The surface this nanobody covers is a patch of two helices and their adjoining loops, where aliphatic side chains lie among acidic ones and exposed backbone. It belongs to a VapC family toxin of a type II toxin-antitoxin system from Nakamurella aerolata. The structures are models, and every statement about binding rests on computation rather than experiment.

Target: MVYLIGGAHPNRQRSQIVLDELVLADTPLATDAEVFQEILHRYGAIDRPDAVQPAFATLEGLVDEVFPIGMTEVRAAKNMMVEGRRVGARAALHVASMRTNDVHRIFTFDRGFDRFLDLDRIA

Starting nanobody: QVQLVESGGGLVQAGDSLRLACAASGITSSIRVMGWFRQAPGKEREYIARISMFFGGTYYADSVKGRYTISRDNAKNTAYLQMNSLKPEDTANYYCAARAKGQGKFSEGNAAYWGQGTQVTVSS

Backbone model:
């Protein structure tokens, strides 16, 4: 199973190539509810609420699983931020969700995930 | 749950072009890939092309690369195979195929849905 986060922009040519390869191999794909909140925030911030529904539809059609974000994940993310240096809140939430759901592979161009030794970054 | 219907086959001369269409109906939102196979008389079925239903990534067999183009029209739930510079060895029954989510890697033995086929005959 490969985890998808907001760092993998669907319209970037390289992202599309990798995502098509994962789909064609029938690799199970997952994401979490925080990715959908990031979509809401992004399109709200640029005054493009019309883009929210297409973005939701694309991501929902692409993934097999959307994991919930609850206080278990939020507390784990908090601990990562307090104990680690330069760990961002969104990255910490995604890592916490991956650990809760025993997912170890992630597709992202963000090399910041390389610091988590229990994760395998695909790019 | 998904039905595939091919059209556009026929008899043409070497060097001519044809455009095949494959119309999908039923539960089409689950389709991840559509593709084309062909089978000439007395030969095994050949995987010749496919297209991703998400971002349009394509594959072509070496035997048709540069001459065939696969495309899709999401509004019509239809995939197309444009075949140019046809040769007598392209004579075959052409089959549309599709694979849905959770049905494994798209391959010759793993297509979940098949059309009935459309005959293409290229005379010299």
């Amino acid at each position: 199973m490969v985890y998808l986060i907001g760092g993998a922009h669907p319209n970037r040519q390289r992202s599309q190539i990798v995502l098509d390869e994962l789909v064609l191999a029938d690799t199970p794909l997952a994401t979490d509810a925080e990715v959908f909140q990031e979509i809401l925030h992004r399109y709200g911030a640029i005054d493009r609420p019309d883009a929210v529904q297409p973005a939701f539809a694309t991501l929902e059609g692409l993934v097999d699983e959307v994991f919930p974000i609850g206080m278990t994940e939020v507390r784990a993310a908090k601990n990562m931020m307090v104990e680690g240096r330069r760990v961002g809140a969104r990255a910490a939430l995604h890592v916490a969700s991956m650990r809760t759901n025993d997912v170890h592979r992630i597709f992202t161009f963000d090399r910041g995930f390389d610091r988590f030794l229990d994760l395998d970054r695909i790019a | 749950q998904v039905q595939l219907v091919e059209s556009g086959g026929g008899l043409v001369q070497a060097g001519d072009s044809l455009r095949l269409a494959c119309a999908a109906s039923g539960i089409t939102s689950s389709i991840r890939v559509m593709g084309w196979f062909r089978q000439a008389p007395g030969k095994e079925r050949e995987y010749i092309a496919r297209i991703s239903m998400f971002f349009g990534g394509t594959y072509y067999a070496d035997s048709v690369k540069g001459r065939y183009t696969i495309s899709r029209d999401n509004a019509k739930n239809t995939a197309y195979l444009q075949m140019n510079s046809l040769k007598p060895e392209d004579t075959a029954n052409y089959y549309c195929a599709a694979r849905a989510k959770g049905q494994g890697k798209f391959s010759e033995g793993n297509a979940a849905y098949w059309g009935q086929g459309t005959q293409v005959t290229v005379s010299s």

Numbering runs sequentially along each chain, not by an antibody scheme, and replacements are always in the binder. At the start, CDR2 lies along the target helix bearing Q16, L19, D20, V23 and L24. CDR1 reaches the target's V23, L62 and D64, and CDR3 meets its loops around D26 and D64. Each round is compared with the working design, the best so far.

The first round is F55N+G104K. In CDR2, F55 packs against the target's P10, Q16, L19 and D20, and its backbone hydrogen-bonds to D20; in CDR3, the G104 backbone bonds to the target's D26. The variant is predicted to bind far more loosely. It has no reliable pose to inspect. A small amide is probably a poor stand-in for the ring, but the lysine could also disturb CDR3.

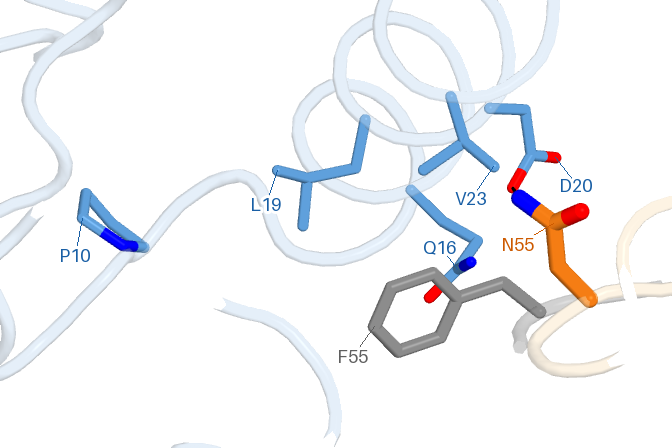
F55N near P10, Q16, L19, D20 and V23, with the old side chain gray, the new one orange and target residues blue. Here and below, any dashes link polar atoms that lie close in one sampled model; a bond that most other predictions lack is treated as absent in the text.

Next comes F55R+G102S, which changes the same ring along with another CDR3 glycine whose backbone bonds to the target's D26. The pair hurts predicted binding badly. The model cannot place the binder with confidence, and this round alone cannot say which replacement is responsible.

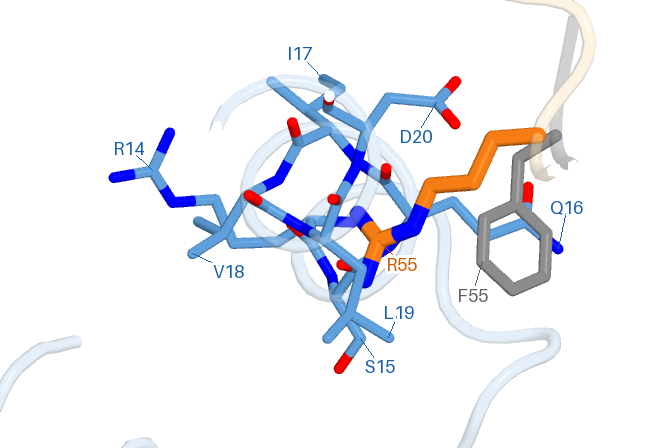
F55R laid onto the earlier design's pose, near the target's Q16, I17, L19 and D20.

F54G+G102A removes the neighboring CDR2 ring, which rests on the target's V23, G61 and L62, and adds a methyl group at G102. Computed affinity worsens sharply. No dependable pose emerges. Glycine may make CDR2 too flexible, or alanine may restrict a backbone conformation that CDR3 needs.

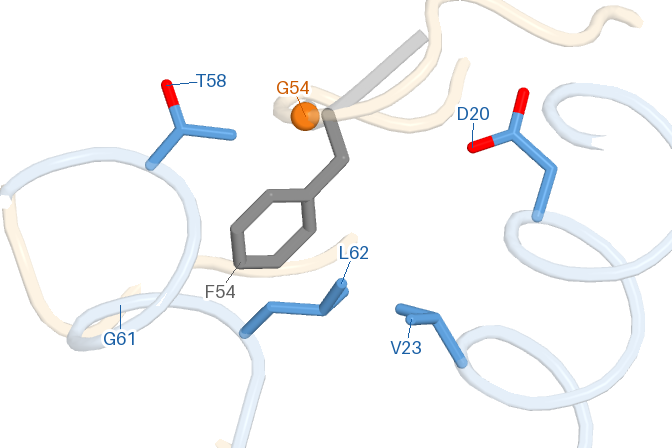
F54G laid onto the earlier design's pose, near the target's V23, G61 and L62.

Round four is F55L alone, exchanging the ring that covers the target's P10, Q16, L19 and D20 for a branched aliphatic group. This binder is expected to hold the target much more loosely. Its pose is uncertain, which suggests that hydrophobicity is not enough here: leucine lacks the broad, flat face that phenylalanine lays against the helix.

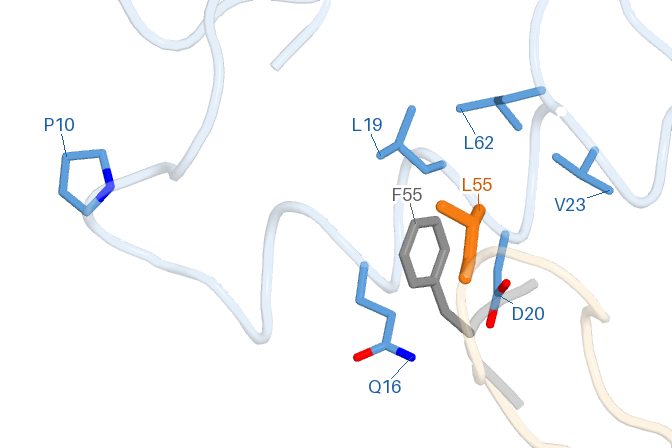
F55L beside the target's P10, Q16, L19, D20 and V23.

Now take F55R by itself, putting a positive charge where the ring meets the target's L19 and D20. It does heavy damage to modelled binding. Again no pose is trustworthy. Arginine could in principle pair with the aspartate, but that apparently cannot replace the ring's packing. This replacement is enough to account for round two, leaving the effect of G102S unknown.

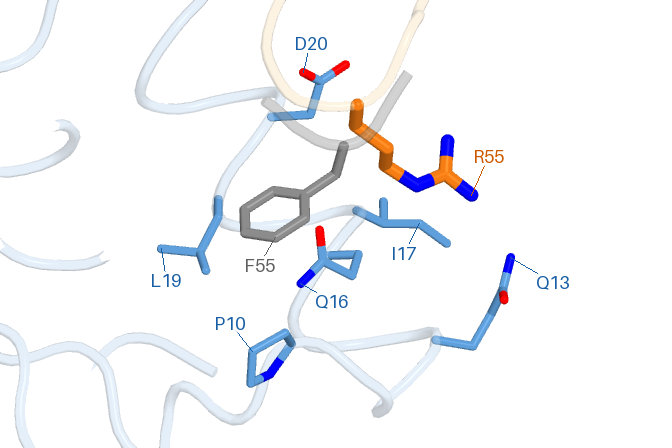
F55R beside the target's P10, Q16, L19 and D20.

F54A trims the ring lying on the target's V23, G61 and L62 to a methyl group. Predicted affinity improves, and this becomes the working design. A54 touches only V23, and the binder's K101 loses its hydrogen bond to the target's V63 backbone. Lost contacts do not explain a gain, though the smaller residue may let CDR2 settle better, since F55 now reaches L62. Losing this ring is therefore unlikely to be the whole explanation for round three.

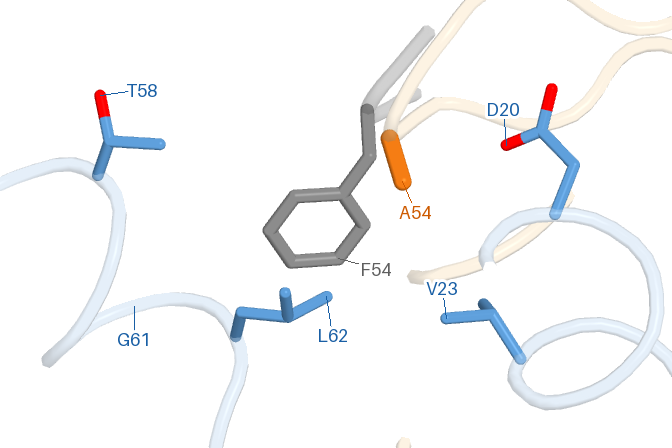
F54A with the target's V23, G61 and L62.

Round seven makes R32F+F55Y. At this point R32, in CDR1, packs on the target's V23 and bonds to its G61 backbone, while F55 covers Q16, L19, D20 and L62. The variant is modelled as a far looser binder. It finds no convincing pose. Phenylalanine cannot donate arginine's hydrogen bond, and tyrosine's hydroxyl may fit poorly against the helix, but the two effects cannot be separated.

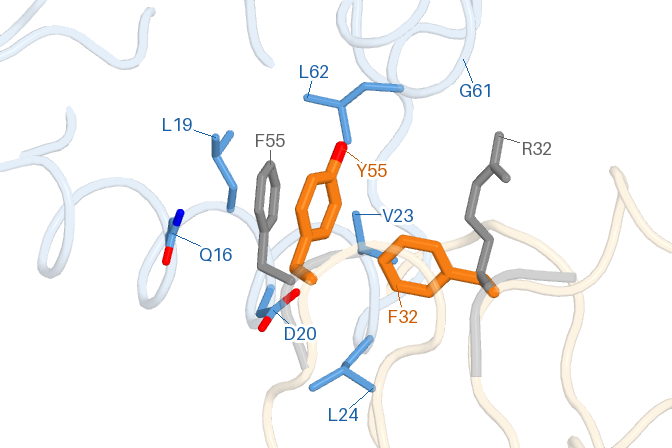
R32F+F55Y laid onto the earlier design's pose, with the target's L19, D20, V23, G61 and L62.

G57Y puts a large ring on a CDR2 glycine whose backbone hydrogen-bonds to the target's D20. It hurts computed binding severely. The binder's placement becomes unreliable. With the main chain so close to the aspartate, there may be little room for a side chain, or the turn may need a conformation that favors glycine.

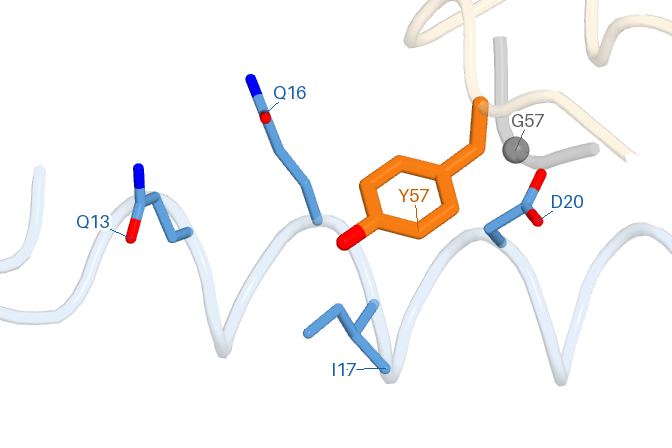
G57Y near the target's Q13, Q16, I17 and D20.

A111L enlarges a CDR3 residue that has no consistent contact with the target. Modelled affinity improves, so L111 joins A54 in the working design. The leucine makes no lasting contact either, but the pose shifts. The binder's R50 gains a hydrogen bond to the target's L24 backbone and a salt bridge with D26, and its S52 now packs on V23. Meanwhile V33 leaves the target's L24, A54 leaves V23 and F55 leaves L62. The benefit is presumably indirect, perhaps through the way CDR3 packs against the nanobody itself.

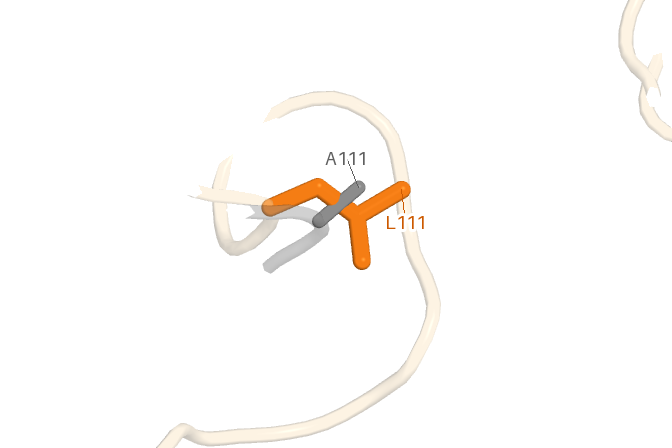
A111L with the old binder laid onto the new pose and no target residue close enough to draw.

F106N changes a CDR3 residue that, in the current pose, bonds to the target's D26 through its backbone. The variant is predicted to bind about as tightly as the working design, which stays. N106 only grazes the target's E65, and D26 loses both its salt bridge with the binder's R50 and its packing with K105. Neither those contacts nor this ring seems essential.

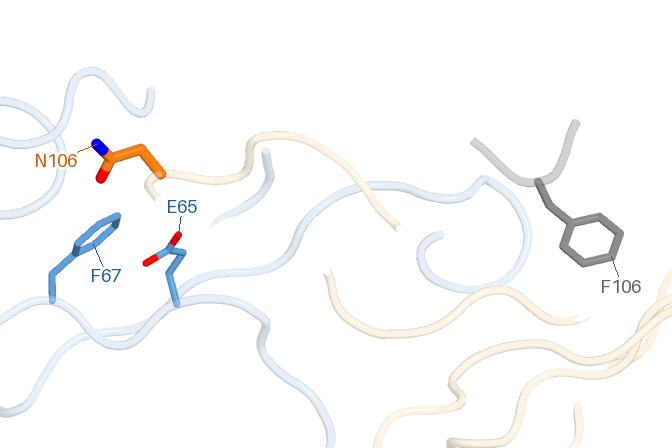
F106N with the old binder laid onto the new pose, near the target's E65 and F67.

G57H returns to the glycine whose backbone bonds to the target's D20. It hurts predicted binding, though less drastically than tyrosine did. H57 keeps the bond and packs on D20 and L24. The binder's V33 and F55 regain the target's L24 and L62, and K101 forms a salt bridge with D64, but the R50 and S52 contacts that arrived with L111 disappear. The side chain seems to be accommodated only by pushing the binder out of its preferred seat.

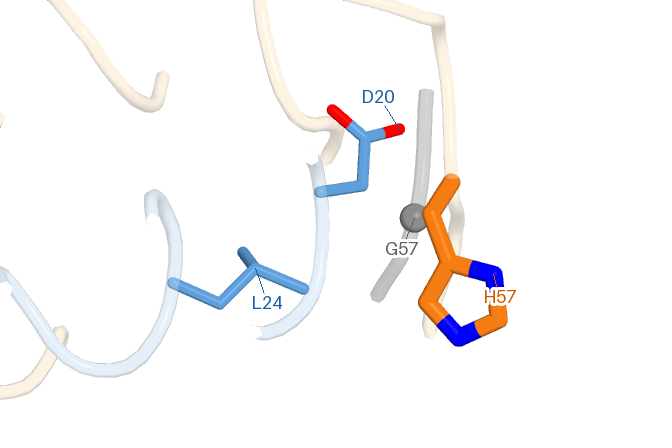
G57H against the target's D20 and L24.

Round twelve is S52A+R99P. In CDR2, S52 hydrogen-bonds to the target's D20 and packs on D20, V23 and L24; in CDR3, R99 bonds to the target's V23 backbone and makes a salt bridge with D26. Expected affinity falls steeply. A52 still packs on D20 and L24 but has no hydroxyl to offer, and P99 makes no stable contact. The binder's R50 and K105 also let go of D26. Stripping polar partners from both aspartates is a plausible cause, as is proline's constraint on the loop, and neither replacement can be blamed alone.

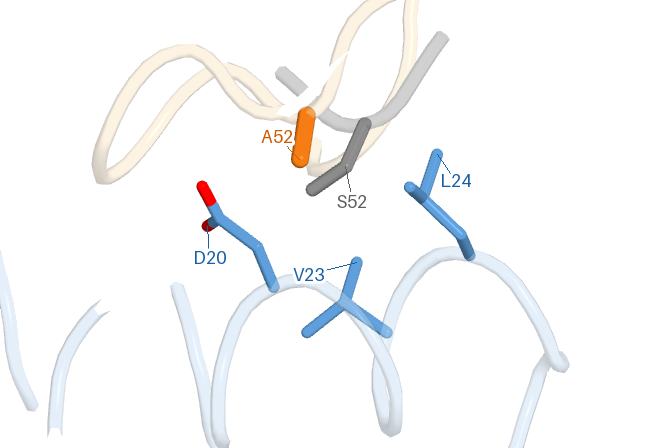
S52A beside the target's D20, V23 and L24.

F55L is tried again, now alongside A54 and L111, where the ring packs on the target's Q16, L19 and D20. The prediction is for much looser binding. As before, there is no credible pose, so the dependence on phenylalanine appears to survive the changes around it.

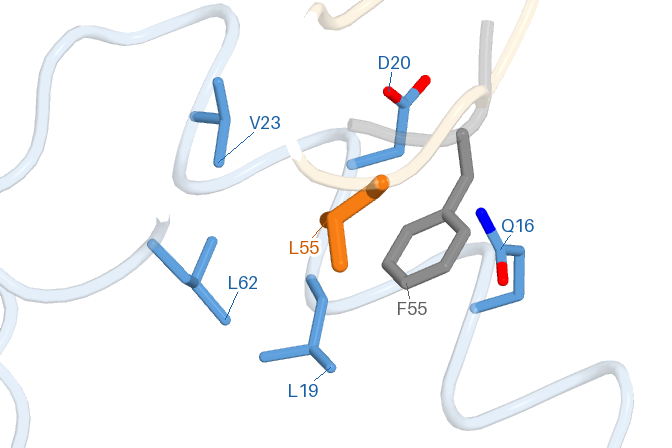
F55L with the target's Q16, L19, D20, V23 and L62.

Then there is E108P+N110E, at two CDR3 positions with no regular hold on the target. The pair helps computed binding and is carried into the working design. Neither new residue makes a persistent contact, and the binder's K101 loses a hydrogen bond to the target's E60 backbone, so the contacts offer no explanation. Proline might stiffen the loop in a useful shape, but the gain can only be assigned to the pair.

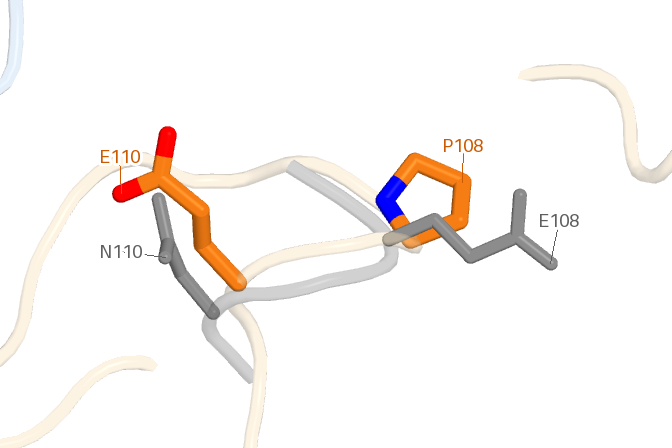
E108P+N110E, with no target residue near enough to be drawn.

M53I swaps a flexible CDR2 side chain that does not steadily touch the target for a β-branched one. Predicted affinity is about maintained, and the working design keeps methionine. I53 stays off the interface too. The binder's R32 gains a bond to the target's E60 backbone and packs on L62, while V33 loses the target's V23, small adjustments that seem to balance.

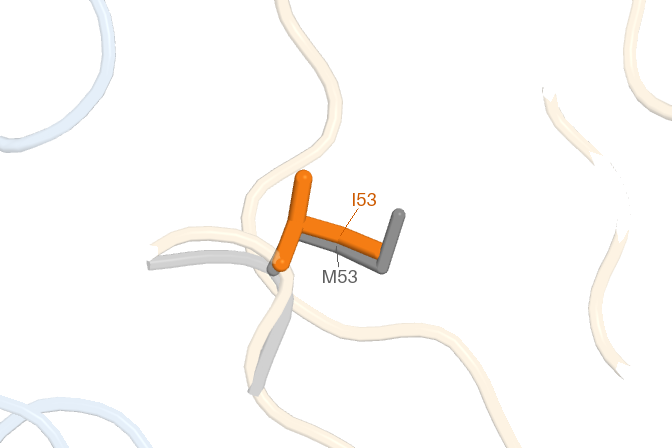
M53I, with no target residue within drawing distance.

G57S+G102S puts serines on two glycines whose backbones bond to the target, G57 to D20 and G102, by now, to D64. This variant is predicted to bind far more loosely. Yet each serine keeps the backbone bond and adds a side-chain bond to the same aspartate. The binder's R32 gains the target's V23 but loses its bond to V63, K101 trades packing on D64 for a bond to the E60 backbone, and S52 leaves V23. The added bonds may come at the cost of loop strain, which would fit the other results at 57, although either serine could be responsible.

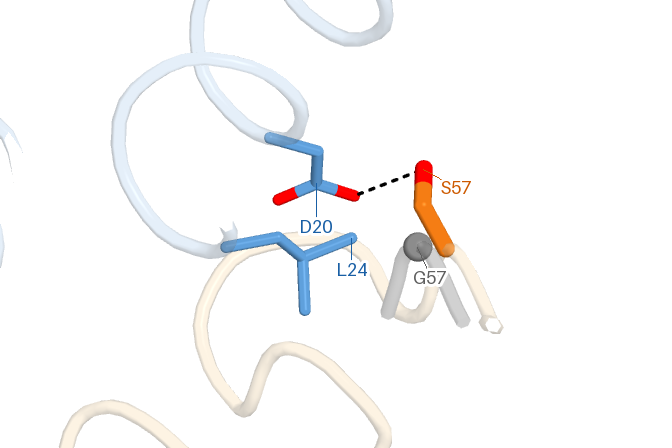
G57S beside the target's D20 and L24.

The best design overall carries F54A+E108P+N110E+A111L. It has a confidently modelled interface and is predicted to bind far better than the starting nanobody.

Final nanobody: QVQLVESGGGLVQAGDSLRLACAASGITSSIRVMGWFRQAPGKEREYIARISMAFGGTYYADSVKGRYTISRDNAKNTAYLQMNSLKPEDTANYYCAARAKGQGKFSPGELAYWGQGTQVTVSS

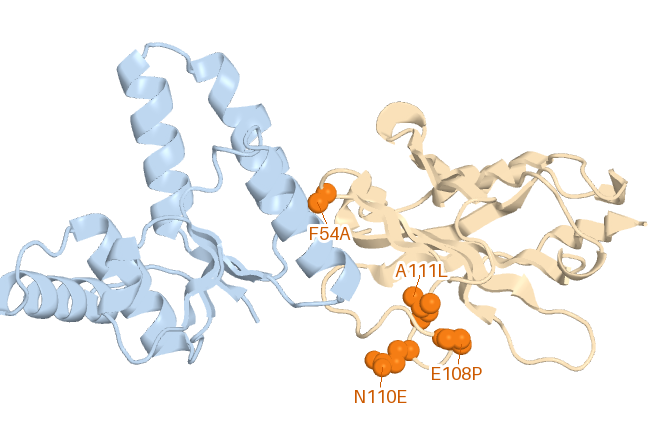
The whole final complex, target pale blue and binder pale orange, with side chains that differ from the start as orange spheres.

What the predictions favor against this target is a CDR2 fitted closely around its D20. Keep phenylalanine at binder position 55, lying across the target's Q16, L19 and D20; leucine and arginine each fare badly there. Keep glycine at 57, whose backbone joins those of F55 and G56 in bonding to D20, and prefer alanine to phenylalanine at 54. The small hydroxyl side chain of S52 suits its place between the target's D20, V23 and L24, with V33 and R50 adding packing on V23 and L24 respectively.

Around that core, the favored design meets the target's acids and exposed backbone with arginines: R32 at G61, V63 and D64, R50 at L24, and R99 at V23 and D26. In CDR3, K101 and the G102 backbone meet D64, while K105 and the F106 backbone meet D26. R32, S52, R99 and G102 are prudent to retain, although each was changed only in combination. Positions 53 and 106 tolerate the replacements tried, and the favored changes at 108, 110 and 111 lie off the contact surface. Avoid putting side chains on the contacting glycines merely to add packing or hydrogen bonds, since more contacts need not mean tighter predicted binding.